# Mutating a minibinder against a Kocuria HNH endonuclease

The binder covers a surface of the Kocuria HNH endonuclease built mostly from loops: the N-terminal segment and its adjoining helix, a hydrophobic proline-alanine-phenylalanine patch, an arginine-bearing loop, and a stretch of glycine, serine and threonine.

Target sequence: MAGFTMATRRLILERDGATCVLCGKPYRPAFDSIHHRQARGMGGSKDPATNGAANGIVLCGSGTTGHHGWVESHRAEALALGLLVSRHGRQRPDEVPVSFDGGRTWIYLADDGSRLTTERKAS

Starting binder, 72 residues: DEEAELAQMRADFESAPEEVREALLAYVEKVKGLPIEEAIMRLENKAYEKFGDDESIELYMQGAKVKLYLAQ

Computed backbone of the complex, before any changes:
């Protein structure tokens, strides 16, 4: 699978309120991004989690602008916040918590398009 | 600023190697009659199939998305 399906894109947009998760700016299809937290890799991924909703977040801008650009130029910080997920471990996007507010609160993202609190995930 | 953002996306696209620009323009032509979100999904998936998950290609592809937007 090369990328998110239309159905998965809709789940991500609905989950994120069609806004950038970091600043709330409204999503513009041609200018903004539905970003893969864990990179797809060369030749595509056989793991369905790579193109599942837990791996996608809405970010304003492109790879050099907006919060998408910030994530790409601040990879260590983005990894620490779960905005990026490393390909080099056994980590799955739905098992890596993410913070959209600089580390103040933490959630998990699910492939069904839901956001889970850390308490609900642990239970 | 939307104007600055558009200018950057255009500049990034113009900086792409000719082979990359030609391929992306060809994909734009193939999908420009579709609803914008579907056209973007198809463009992104096709570019990934040809070039892989490369940060440079993602950069150039944003400029191609602007061309789809303007073709509306």
């Amino acid at each position: 699978m090369a990328g998110f399906t239309m159905a998965t894109r809709r789940l991500i947009l609905e989950r994120d309120g069609a806004t950038c998760v970091l600043c709330g700016k409204p999503y513009r299809p041609a200018f903004d991004s539905i970003h893969h937290r864990q990179a797809r890799g060369m030749g595509g991924s056989k793991d369905p989690a790579t193109n599942g909703a837990a791996n996608g977040i809405v970010l304003c801008g492109s790879g050099t602008t907006g919060h998408h650009g910030w994530v790409e130029s601040h990879r260590a910080e983005a990894l620490a916040l779960g905005l990026l997920v490393s390909r080099h471990g056994r980590q799955r996007p739905d098992e890596v918590p993410v913070s959209f507010d600089g580390g103040r609160t933490w959630i998990y993202l699910a492939d069904d398009g839901s956001r889970l609190t850390t308490e609900r995930k642990a239970s | 600023d939307e104007e600055a953002e558009l200018a950057q996306m255009r500049a990034d696209f113009e900086s792409a190697p000719e082979e990359v620009r030609e391929a992306l323009l060809a994909y734009v032509e193939k999908v420009k009659g579709l609803p914008i979100e579907e056209a973007i999904m198809r463009l992104e998936n096709k570019a990934y199939e040809k070039f892989g998950d490369d940060e440079s290609i993602e950069l150039y592809m944003q400029g191609a998305k602007v061309k789809l937007y303007l073709a509306q």

All structures and binding effects described here come from computation, not measurement.

## Design 1: E2R and Q62M

The E2R and Q62M variant is predicted to bind less tightly than the starting binder, which remains the running best. Binder R2 only grazes target F31. In helix 4, binder M62 keeps the glutamine's packing on target S62 and adds F31, while binder E58 loses its salt bridge to target R40. A polar side chain may suit position 62 better, but neither mutation is isolated.

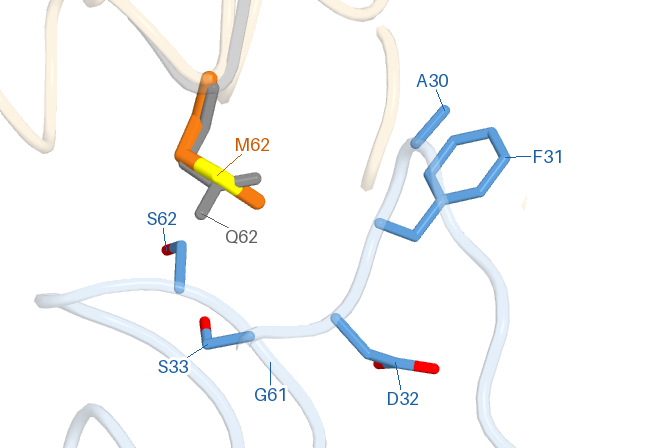
Q62M, with the old side chain gray and the new one orange, near target F31 and S62 in blue. Each close-up shows one of several predicted models, with close polar atoms joined by dashes; only those that persist from model to model count as bonds in the text.

## Design 2: I40V and M41D

With I40V and M41D, the binder's predicted hold on the target loosens. In helix 3, binder I40 rests against target P29 and A30, whereas the shorter valine scarcely reaches the surface. Binder D41 gains a salt bridge to target R9 but gives up methionine's packing on target T5 and R9. The charge pair apparently does not repay the lost nonpolar contact.

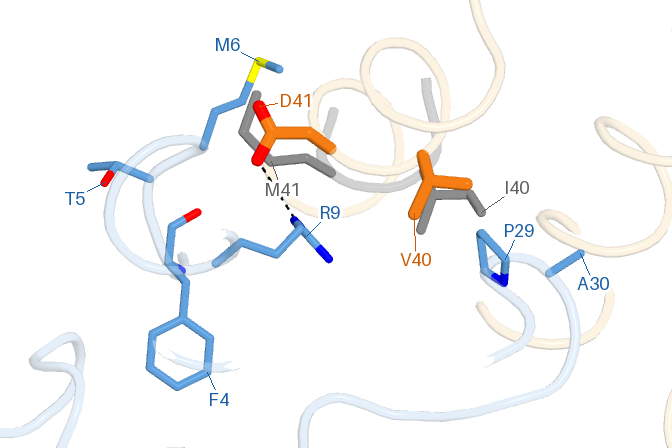
I40V and M41D near target M6, R9, P29 and A30.

## Design 3: E2A and E38K

Together, E2A and E38K destabilize the modelled complex. Binder position 2 has no steady target contact before or after, and position 38 only brushes target M6 either way. These contacts do not explain the loss.

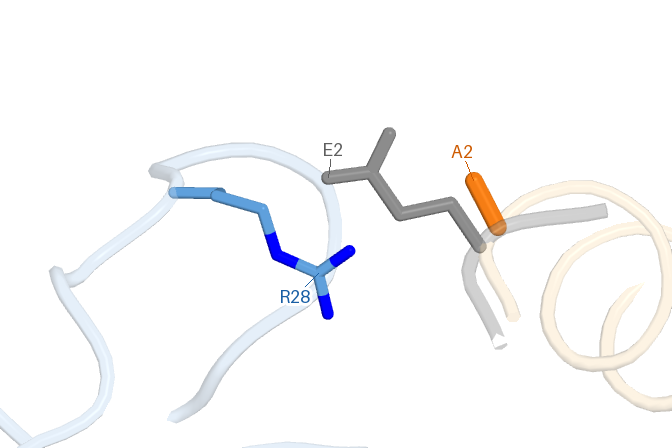
E2A with target R28.

## Design 4: E5Q and L59Q

The E5Q and L59Q variant is expected to bind about as tightly as the running best, and is not kept. In helix 1, binder position 5 trades a salt bridge with target R28 for packing on F31, and no longer puts a negative charge near target D32. These effects may cancel. Binder Q59 touches target T64 more lightly than leucine does.

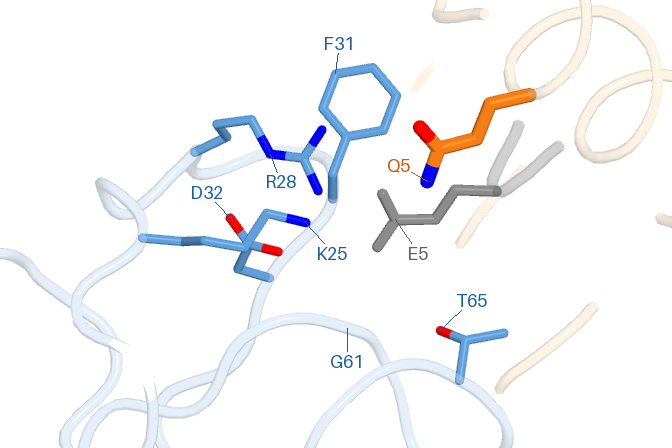
E5Q near target R28, F31 and D32.

## Design 5: G52D

With G52D, the predicted hold tightens greatly, making this the running best. The binder's loop glycine has no steady target contact, and the aspartate just reaches target R40. Attraction to that arginine, or a less flexible loop, could help, though so light a contact hardly explains so large a gain. Farther away, binder E5, M9 and I36 gain packing on target F31, S62 and P29, respectively.

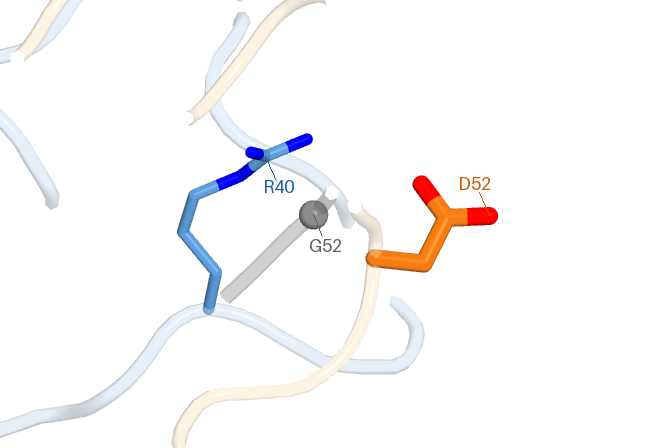
G52D with target R40.

## Design 6: L6M and S56N

L6M and S56N stabilize the modelled complex, and both are carried forward. Binder position 6, in helix 1, lies against target F31 as either leucine or methionine, while position 56 makes no steady target contact in either form. Flexible methionine may fit the ring better, but the contacts show no clear cause.

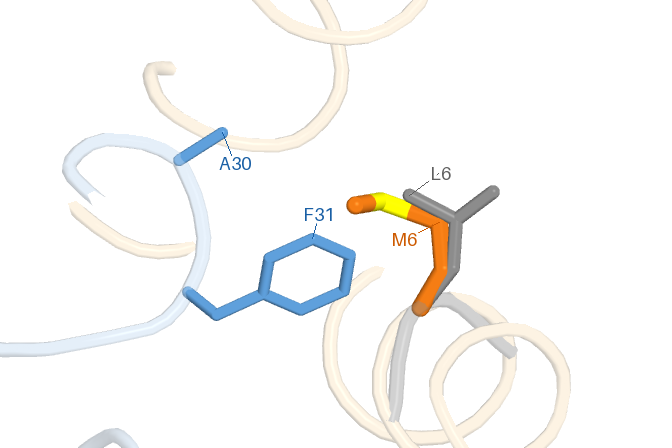
L6M near target A30 and F31.

## Design 7: N45S and I57V

The N45S and I57V variant is predicted to bind more tightly than the running best, and replaces it. Binder N45 hydrogen-bonds to the backbone of target G3; the shorter serine bonds to that of A2. Binder V57 lightly touches target R40, which also gains a hydrogen bond from the binder's F51 backbone and a salt bridge with binder D54. Fuller engagement of R40 may explain the gain, though neither mutation can take sole credit.

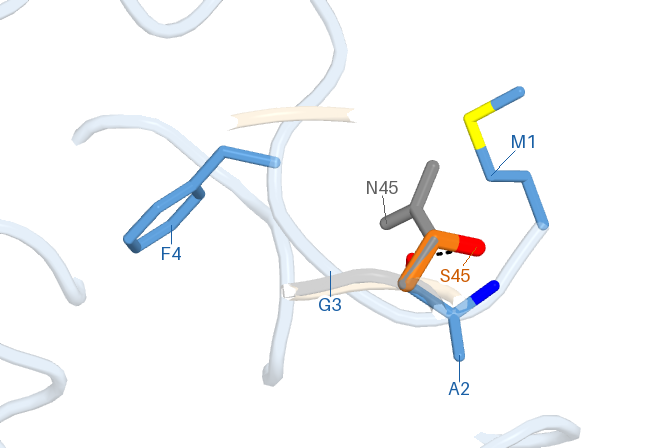
N45S near target A2, G3 and F4.

## Design 8: Y48L

With Y48L, the computed hold is essentially unchanged, and tyrosine stays. In binder helix 3, leucine retains packing on target A2 and R40 and the backbone hydrogen bond to R40. The tyrosine's contacts with target G3 and H36, including a hydrogen bond to H36, disappear and so seem dispensable.

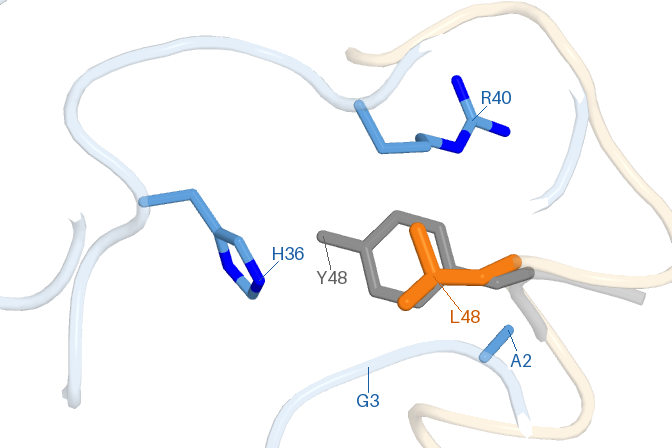
Y48L near target A2, G3, H36 and R40.

## Design 9: E5P

E5P leaves the modelled complex about as stable, and is not adopted. Proline loses the salt bridge to target R28 and only skims target F31 and T65, but it also removes the like charge near target D32. As with E5Q, lost attraction and relieved repulsion may balance.

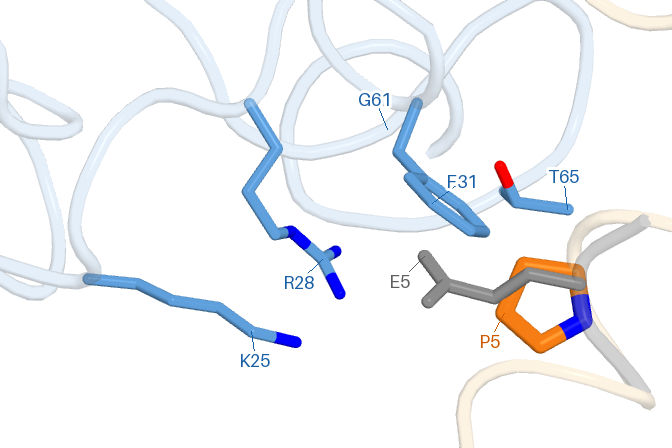
E5P near target R28, F31 and T65.

## Design 10: I40W

Taken alone, I40W is predicted to bind far less tightly than the running best. Tryptophan still lies against target P29 and adds a hydrogen bond to its backbone. However, binder M41 loses its packing on target R9, and the bonds from binder Y48 and D54 to target H36 and R40 break. The bulky ring may shift how helix 3 sits.

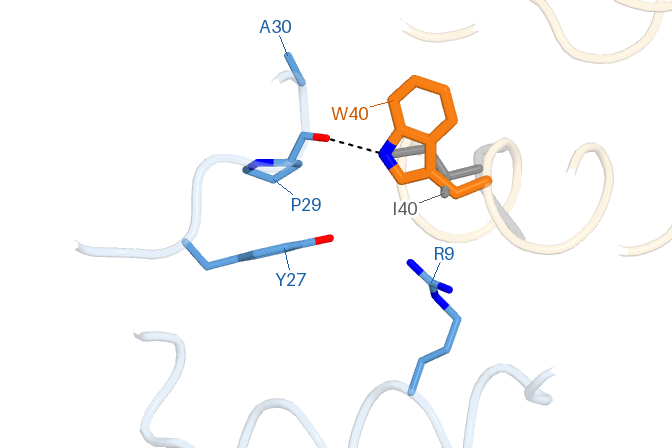
I40W near target R9, Y27, P29 and A30.

## Design 11: E58L

With E58L, the predicted hold is about the same, so the running best stands. Binder E58 packs against target G63 and hydrogen-bonds to its backbone; leucine instead meets target E72. Binder Q62 and K65 form new hydrogen bonds with target S62, possibly offsetting the losses.

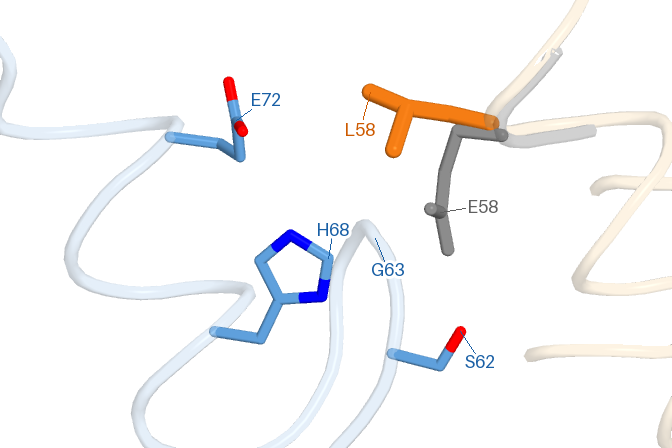
E58L near target G63, H68 and E72.

## Design 12: M9Q and S45G

M9Q and S45G leave the computed stability much as it is, and neither is kept. Binder Q9 exchanges methionine's contact with target F31 for hydrogen bonds to target S62 and the A30 backbone. Binder G45 loses serine's bond to target A2. The effects may cancel, or both may be small.

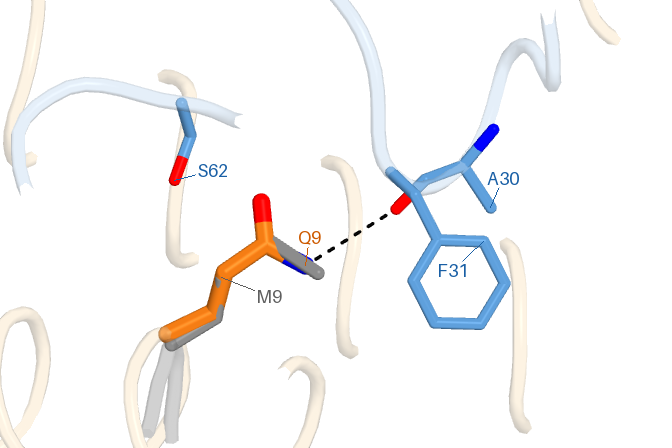
M9Q near target A30, F31 and S62.

## Design 13: Q62G

On its own, Q62G is expected to bind far less tightly than the running best. Binder Q62 hydrogen-bonds to target S62 and T64 and packs against S62, while glycine makes only glancing contact with target A30 and S62. The loss probably reflects a missing polar anchor, and glycine may also weaken helix 4.

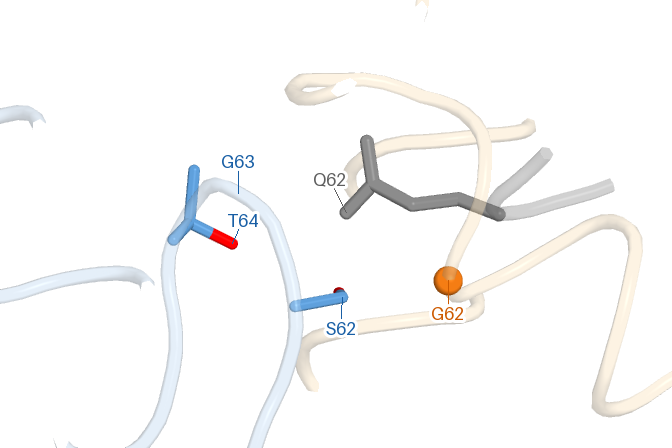
Q62G near target S62, G63 and T64.

## Design 14: I40T and D52N

With I40T and D52N, the modelled hold loosens. Binder T40, smaller and more polar than isoleucine, hardly reaches target P29. Neutral binder N52 loses the aspartate's light contacts with target R40 and M42. Either poorer packing or lost charge attraction could be responsible.

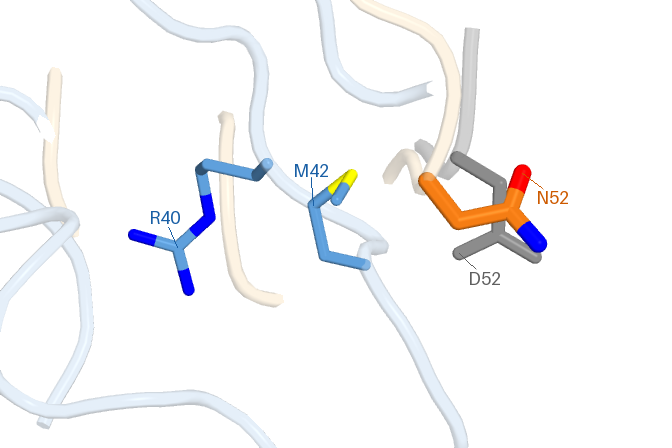
D52N with target R40 and M42.

## Design 15: E5G and E58D

E5G and E58D strongly destabilize the predicted complex. Binder G5 has no steady target contact. Binder D58 keeps the hydrogen bond to target G63 but loses the packing. Both positions tolerate other substitutions, so lost contacts alone are a poor explanation. Glycine and aspartate both favor helices less than glutamate, although the tolerance of proline at position 5 argues against that cause there.

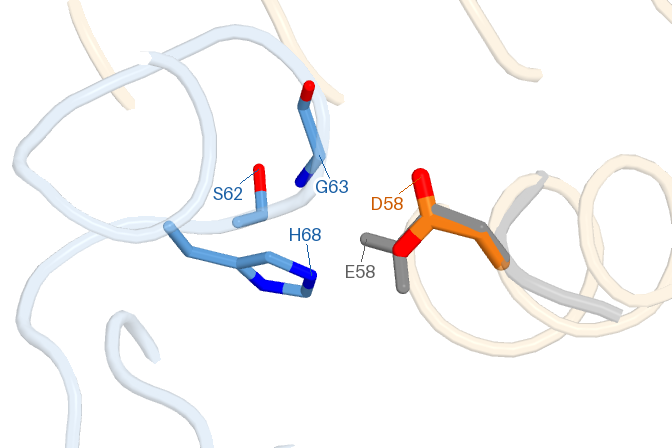
E58D near target S62, G63 and H68.

## Design 16: E38F

Taken alone, E38F is predicted to bind about as tightly as the running best, and is not retained. Phenylalanine in binder helix 3 settles against target M6, which glutamate only brushes. Binder D12 and Q62 lose hydrogen bonds to target T64 and S62, perhaps cancelling that gain.

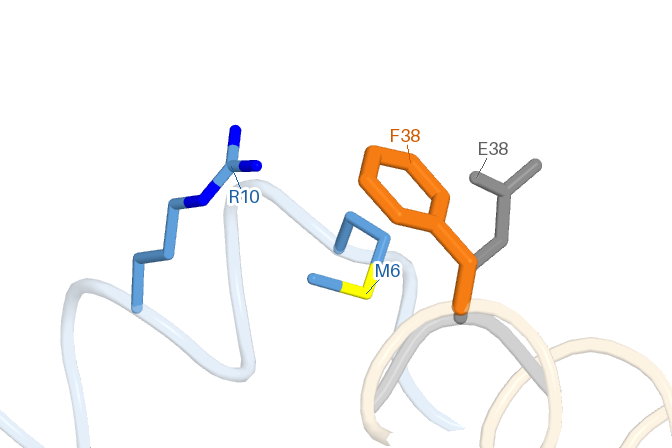
E38F near target M6 and R10.

## The combined mutations: L6M, N45S, G52D, S56N and I57V

Design 7 is the best overall. It is predicted to bind far better than the starting binder, and its interface is modelled with confidence.

Final binder sequence: DEEAEMAQMRADFESAPEEVREALLAYVEKVKGLPIEEAIMRLESKAYEKFDDDENVELYMQGAKVKLYLAQ

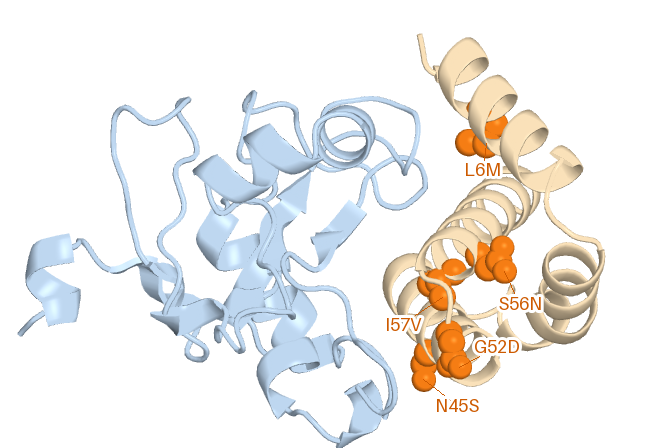
The final complex, with the target pale blue, the binder pale orange and side chains that differ from the start as orange spheres.

## What this target wants from a binder

The predictions favor isoleucine at binder position 40, against target P29, and glutamine at 62, bonding to target S62 and T64. They also favor aspartate at binder position 52, near target R40, the only gain traced to a single mutation. The pairs L6M with S56N and N45S with I57V are worth keeping together. Binder M6, M9 and Y69 cover target F31, and binder E37 and E44 pair with target R9, though these contacts are not tested individually.

Binder positions 5, 38, 48 and 58 each accept some substitution with little predicted effect. The predictions weigh against tryptophan at 40, glycine at 62, and E5G combined with E58D. Less certainly, because the mutations come in pairs, they disfavor smaller residues at 40, aspartate at 41, asparagine at 52 and methionine at 62. A new hydrogen bond or salt bridge is no assurance of better predicted binding when packing is lost with it.